Side-chain swaps in a minibinder against SarZ

The target was the bacterial HTH-type transcriptional regulator SarZ: MYVENSYLSKQLCFLFYVSSKEIIKKYTNYLKEYDLTYTGYIVLMAIENDEKLNIKKLGERVFLDSGTLTPLLKKLEKKDYVVRTREEKDERNLQISLTEQGKAIKSPLAEISVKVFNEFNISEREASDIINNLRNFVSKNFDYSDKK

The starting binder was: HPLSPEEREREKQRSQNALGAWYFREMFYLPTAEKADRYERRARRAEGGGGRTDDDPGLDPNLTPAEYYAHAQAYRDMAQQYLDIAQRYARLAQ

This is the structural model for those sequences.
Amino acid sequence: MYVENSYLSKQLCFLFYVSSKEIIKKYTNYLKEYDLTYTGYIVLMAIENDEKLNIKKLGERVFLDSGTLTPLLKKLEKKDYVVRTREEKDERNLQISLTEQGKAIKSPLAEISVKVFNEFNISEREASDIINNLRNFVSKNFDYSDKK
Amino acid sequence: HPLSPEEREREKQRSQNALGAWYFREMFYLPTAEKADRYERRARRAEGGGGRTDDDPGLDPNLTPAEYYAHAQAYRDMAQQYLDIAQRYARLAQ
Repeated sequence: MYVENSYLSKQLCFLFYVSSKEIIKKYTNYLKEYDLTYTGYIVLMAIENDEKLNIKKLGERVFLDSGTLTPLLKKLEKKDYVVRTREEKDERNLQISLTEQGKAIKSPLAEISVKVFNEFNISEREASDIINNLRNFVSKNFDYSDKK
Repeated sequence: HPLSPEEREREKQRSQNALGAWYFREMFYLPTAEKADRYERRARRAEGGGGRTDDDPGLDPNLTPAEYYAHAQAYRDMAQQYLDIAQRYARLAQ
């Protein structure tokens, strides 16, 4: 039972833990229809329709290492949402881009965020404040790099 | 005079749809429309034949003006799809 004013209820790290876990559960329920995990959803939404990018840059964008991204991208490729292309001059530099099906699914996937957001009991002002504070916190404090 | 439980639920649903409409407009429509504007600005500069353009590291620097306009149009089309969705939620909130 969550107890208001307990030690944990005032701890920033615990609040982040609960928020992340419970929000991902909500996404997971809506994503079952598409046979996608939350990270699969994040990766698809993070790739721009007009771009090719390597696995390192994608990992920096979504805060995932290459060990997590590689099997995920293989699964997305089997679903025909992404294509992986080797550059002729640099075989280590695998390029990722969206297929036409990957581009097309982004709109219904974007609507999932609205459905999840509508389950929250917050005002527009509260939502804006949370977004701005978290964007600032993340940009100031986290700088992802593949540590291999 | 307090609202009935059914009236409270309807008002809650209207509020949720309004918040969803705002969120979808702010988080999906506006950034997508801004990306289209960025590509259109790059396309116009590339057409002008000047050797110098503003640096925009989020855009491919090696495209023709026609290719930049094509990207701008693709983002315009996607932004319109997102706007249509936001407007649907806004109507549900009325």

All structures and binding outcomes described here were predicted by computation, and none was measured.

Trial 1 made the swaps A74E and M78L in the binder's second helix. A74 had no steady partner, while M78 rested against target N49. The variant was predicted to bind better and became the working design. E74 formed a salt bridge with target K103, and L78 only grazed N49. The new charge pair may have helped, although neither swap was tested alone.

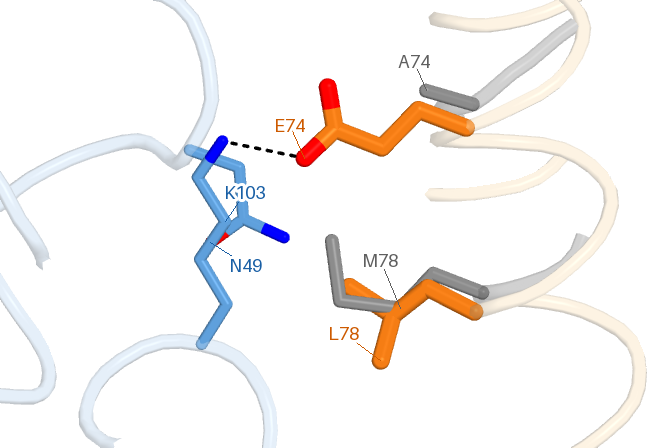
A74E and M78L near target N49 and K103, with old side chains in gray, new ones in orange and target residues in blue. Throughout, dashed lines are the polar contacts of just the one model drawn; a bond that most other predictions lack is treated as absent in the text.

Trial 2 combined Y75K, Q81H and I85R. Y75 hydrogen-bonded to the target's E48–D50 loop, Q81 brushed target S107, and I85 lay against target E111. The predicted effect was negative. K75 and R85 made salt bridges with the neighboring acids and H81 hydrogen-bonded to S107, but the binder's first helix lost contacts with target N118 and I122. The added polar pairs may not have repaid those losses.

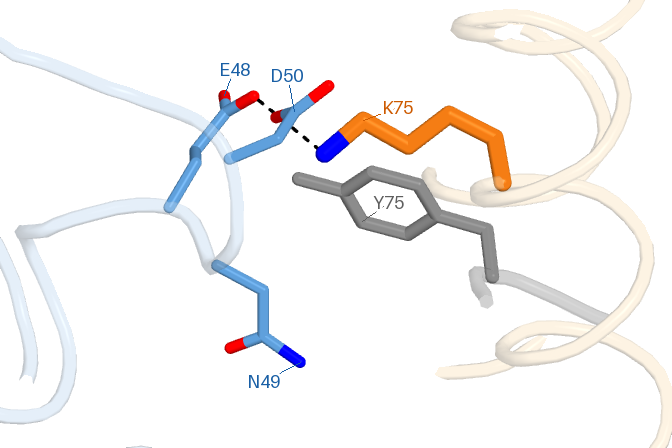
Y75K beside target E48, N49 and D50.

Trial 3 introduced K12R, W22M and F24A in the first helix. K12 had no steady contact, W22 covered target E124, A127 and S128, and F24 met target A110, E111 and V114. This design was predicted to bind better, and all three swaps were carried forward. R12 skimmed target N121, M22 kept only E124, and A24 kept only V114, which binder Y23 and F28 now also pressed against. A smaller residue at 24 plausibly let these rings settle closer.

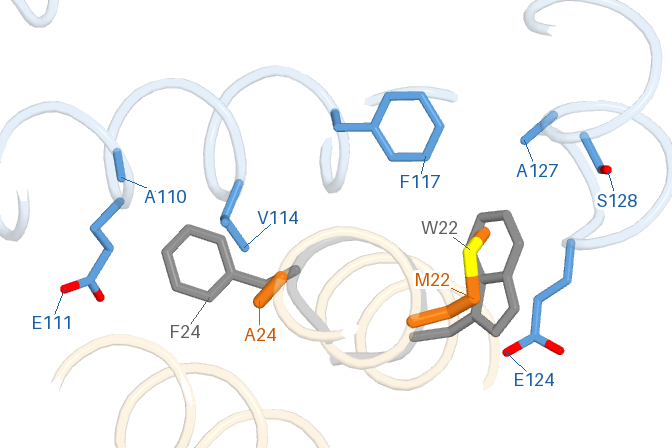
W22M and F24A with target A110, E111, V114, E124, A127 and S128.

Trial 4 paired Q16K with E74A. Q16 leaned on target N118, and E74 held the salt bridge to target K103. Predicted binding was essentially unchanged, so the working design stood. K16 stayed against N118 and bonded to it through its backbone, while A74 reached nothing. Either the bridge was dispensable or K16 offset its loss.

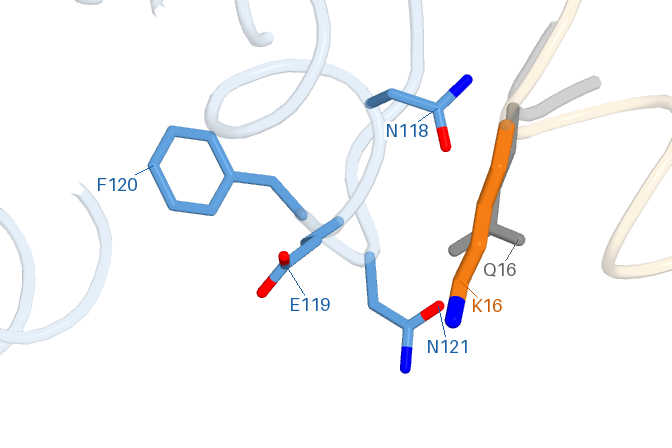
Q16K near target N118, E119, F120 and N121.

Trial 5 tested Y39D and L78D. Y39 lay against target D50 and hydrogen-bonded to it, while L78 lightly touched target N49 and S107. The pair was predicted to bind worse. D78 gained a hydrogen bond to N49, but D39 put a negative charge beside D50, which lost its salt bridge to binder K35. Repulsion at this acidic loop was a likely cause.

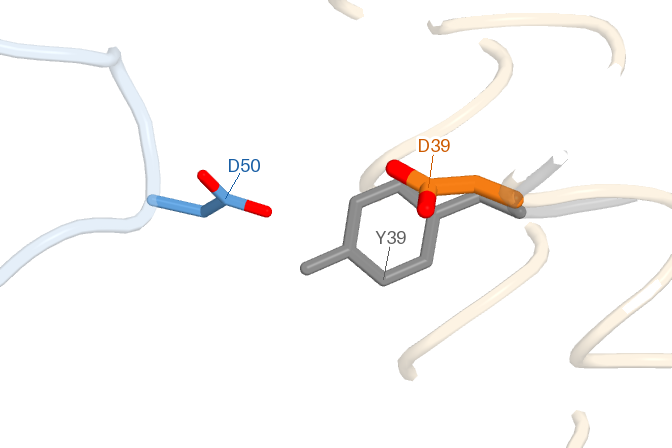
Y39D next to target D50.

Trial 6 made Q16S, Y75S and R88K. Q16 touched target N118, Y75 was hydrogen-bonded along the target's acidic loop, and R88 paired with target E111. The predicted effect was neutral, and the swaps were not kept. S16 bonded to the N118 backbone, K88 preserved the salt bridge, and S75 lost the loop entirely. Despite its extensive contacts, Y75 appeared replaceable, at least in this combination.

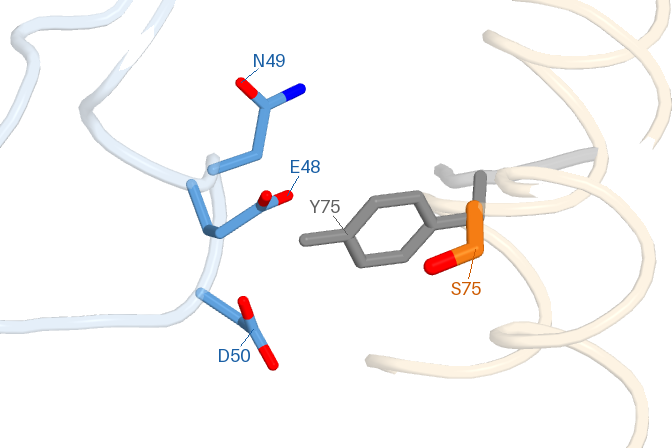
Y75S beside target E48, N49 and D50.

Trial 7 brought together G20L and Y89F. Both old residues faced target V114 and N118, G20 glancingly and Y89 more fully. The variant was predicted to bind worse. L20 contacted target V114, F117 and N118, F89 kept only V114, and binder A24 and F28 came away from V114. Leucine may have propped the helices apart, or the missing tyrosine hydroxyl may have mattered.

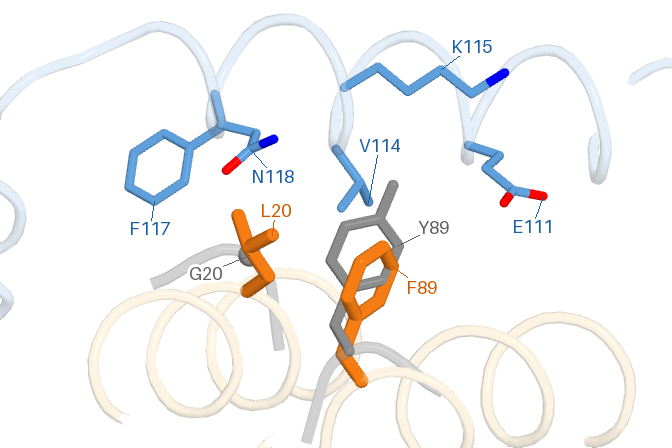
G20L and Y89F around target V114, F117 and N118.

Trial 8 applied Y75G and Y89A, replacing the rings that met the target's acidic loop and its V114 and N118, respectively. The effect on predicted binding was negative. Neither new residue held a steady contact, and binder A24 and F28 again lost V114. Since serine had been tolerated at 75, suspicion fell on the loss of Y89 or on glycine's tendency to loosen a helix.

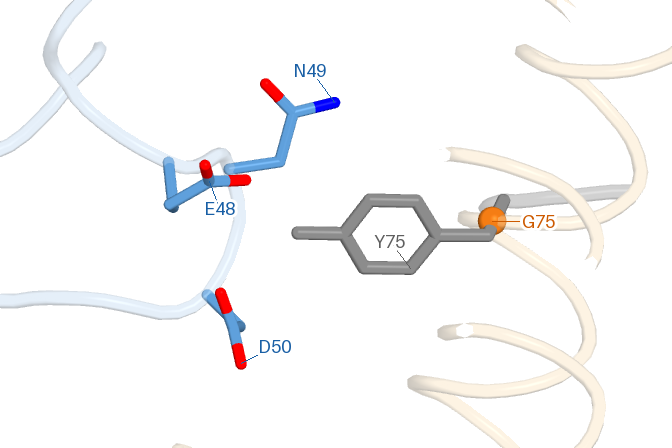
Y75G beside target E48, N49 and D50.

Trial 9 examined L19Y and Y75N. L19 sat against target F117 and E124, and Y75 lay along the acidic loop. Binding was predicted to be worse. Y19 additionally reached target A127, N75 only brushed target D50, and binder A24 and F28 parted from target V114. The larger ring at 19 may have shifted the first helix, though N75 could also have contributed.

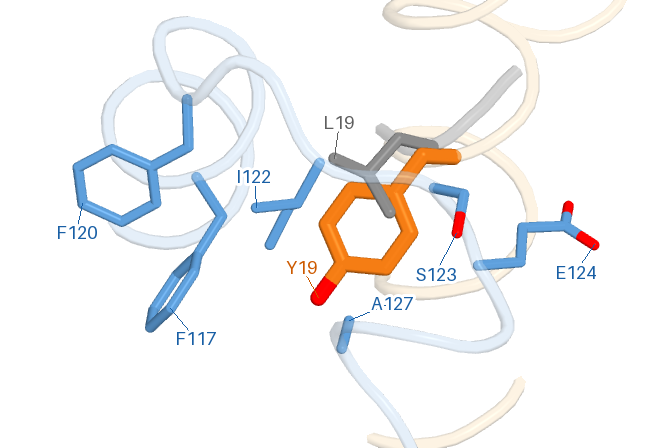
L19Y among target F117, I122, E124 and A127.

Trial 10 joined M27H to Y75K. M27 rested on target I131, and Y75 bonded to target E48, N49 and D50. The predicted effect was negative. H27 still met I131, and K75 formed salt bridges with E48 and D50, while binder K35 lost its bridge to E48. The lysines may have competed for that acid, and polar histidine probably suited isoleucine less well than methionine did.

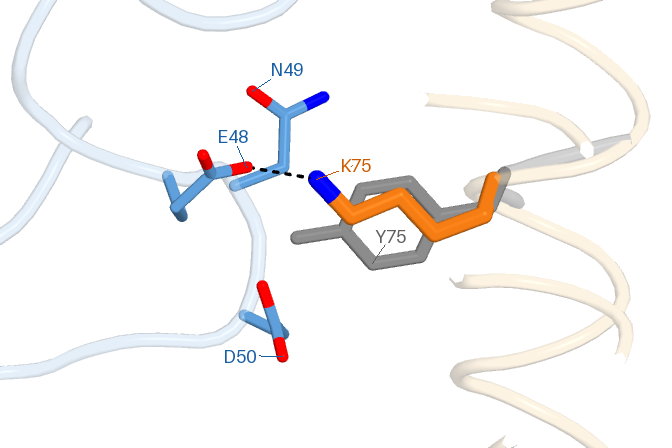
Y75K with target E48, N49 and D50.

Trial 11 consisted of Y23F and Q81Y. Y23 lay across target S113, V114 and F117, and Q81 hydrogen-bonded to target S107. The design was predicted to bind worse. F23 kept the same neighbors, whereas Y81 touched S107 without the hydrogen bond and binder E74 lost target K103. The contacts pointed toward position 81, without excluding a role for the Y23 hydroxyl.

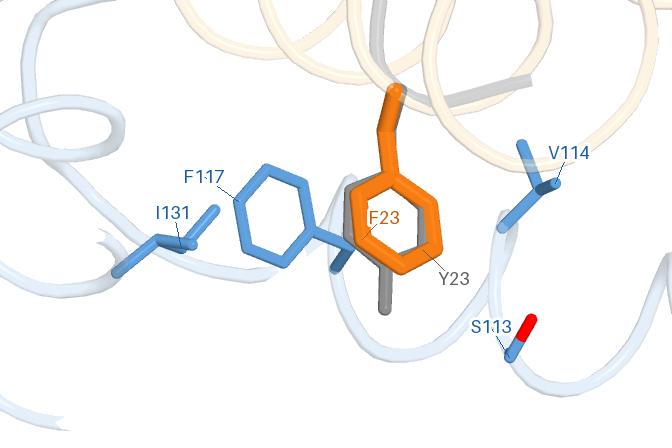
Y23F with target S113, V114, F117 and I131.

Trial 12 made L19V and A24Y. L19 contacted target F117 and E124, and A24 sat against target V114. The predicted effect was strongly negative. The binder could not be placed reliably on the target, leaving no contacts to interpret. Crowding at 24 was possible, but the starting design had accommodated phenylalanine there, so the added hydroxyl or valine's poorer fit in a helix may have mattered too.

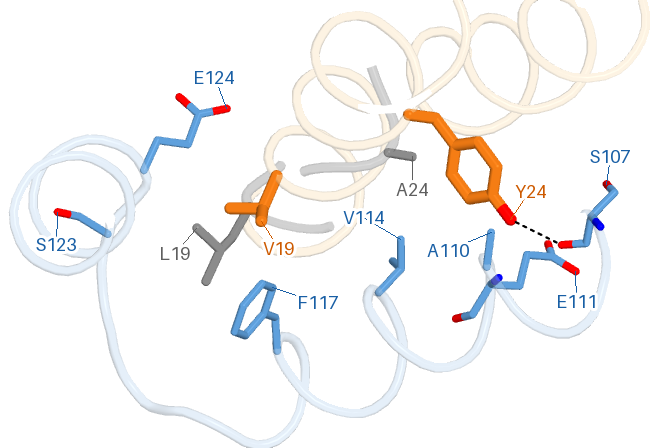
L19V and A24Y with target A110, E111, V114, F117 and E124.

Trial 13 combined L19P with Y39D. L19 lay against target F117 and E124, and Y39 hydrogen-bonded to target D50. This variant was predicted to bind far worse. P19 touched target F117 and I122, while D39 again faced the like charge of D50 and binder K35 lost its bridge there. Proline, which lacks a backbone amide hydrogen, probably added helix distortion to the repulsion.

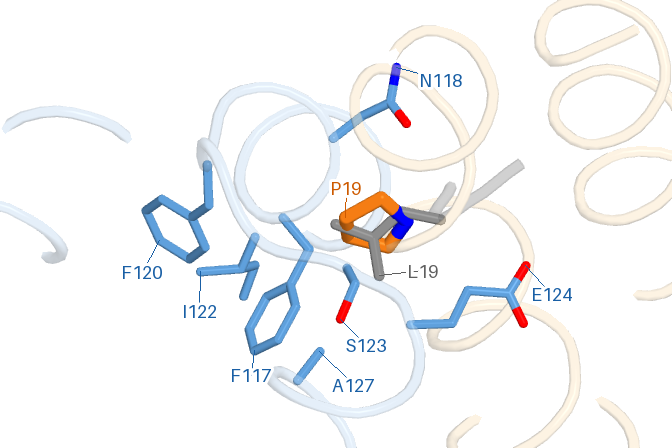
L19P near target F117, I122 and E124.

Trial 14 introduced M22W and D60N. M22 touched only target E124, and D60, in a binder loop, had no steady partner. The variant was predicted to bind better and became the working design. The restored tryptophan spanned target E124, A127 and S128, N60 hydrogen-bonded to the backbone of target D50, and binder Y23 bonded to target S113. Broader packing and less negative charge near the acidic loop could both have helped.

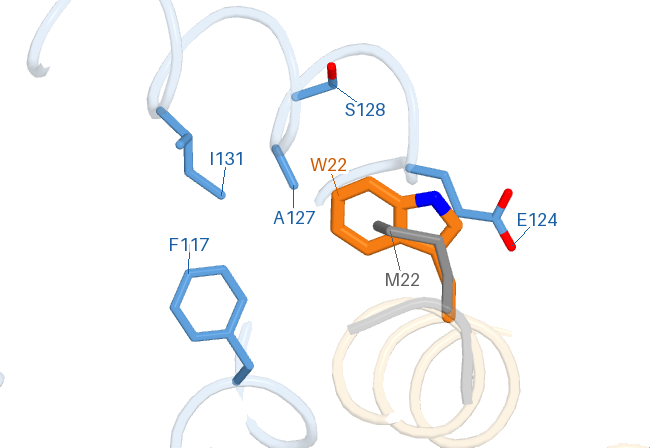
M22W with target E124, A127 and S128.

Trial 15 tested N17A, W22Y and I85L. The N17 backbone bonded to target N118, W22 covered target E124, A127 and S128, and I85 met target E111 and V114. The predicted effect was negative. A17 kept the backbone bond, but Y22 retained only E124 and L85 only E111, and binder Q81 lost its bond to target S107. Thinner packing on both helices was a plausible explanation.

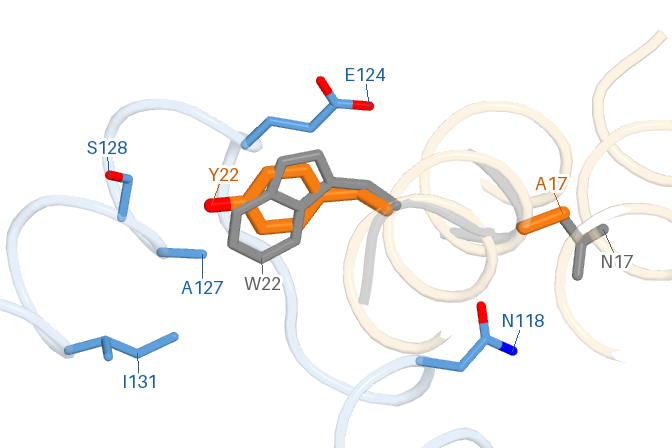
W22Y and N17A with target N118, E124, A127 and S128.

Trial 16 made Q16H, A18G and F28P. Q16 touched target N118 and bonded to the backbone of target E119, A18 grazed target E124, and F28 covered target A110, S113 and V114. The design was predicted to bind worse. H16 and G18 made only glancing contacts, and P28 made no steady one. Losing the ring while placing glycine and proline in a helix probably harmed both packing and shape.

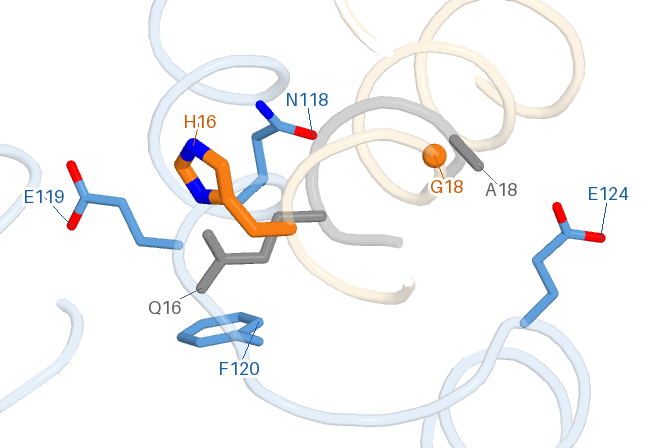
Q16H and A18G near target N118, E119, F120 and E124.

The best design overall came from trial 14 and was predicted to bind far better than the start, with a confidently modelled interface. It carried K12R, F24A, D60N, A74E and M78L, with position 22 back at tryptophan.

Its sequence was: HPLSPEERERERQRSQNALGAWYAREMFYLPTAEKADRYERRARRAEGGGGRTDDDPGLNPNLTPAEYYAHAQEYRDLAQQYLDIAQRYARLAQ

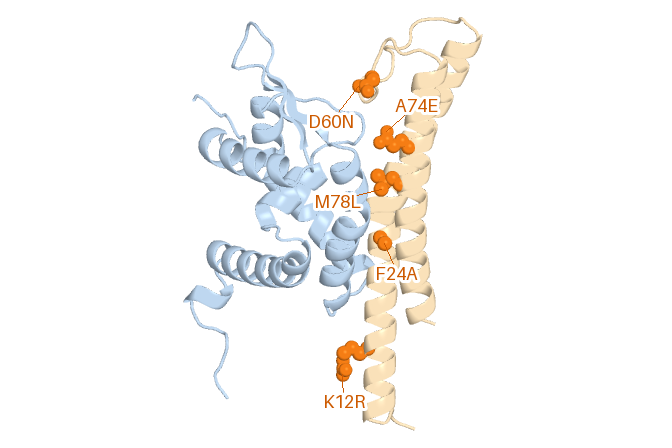
The final complex, with the target in pale blue, the binder in pale orange and side chains that differ from the start as orange spheres.

The predictions favored a largely hydrophobic first helix laid over the target from A110 to I131. Binder L19, Y23 and F28 covered the area around target V114 and F117, tryptophan gave the widest reach at 22, and M27 met target I131. Small residues at binder positions 20 and 24 seemed to leave room for this packing. From the second helix, I85 and Y89 closed around target V114, Q81 hydrogen-bonded to target S107, and a positive residue at 88 paired with target E111.

At the target's E48–D50 loop, the predictions favored binder K35 together with neutral hydrogen-bond donors such as Y39 and N60. Binder Y75 and E74 made convincing contacts, yet each was replaced once without a net predicted cost. The features to avoid were an acid at 39, lysine at 75, bulk at 20, replacement of L19 or Y89, and new prolines or glycines within the helices. Because every trial changed several residues, each of these preferences remained an inference.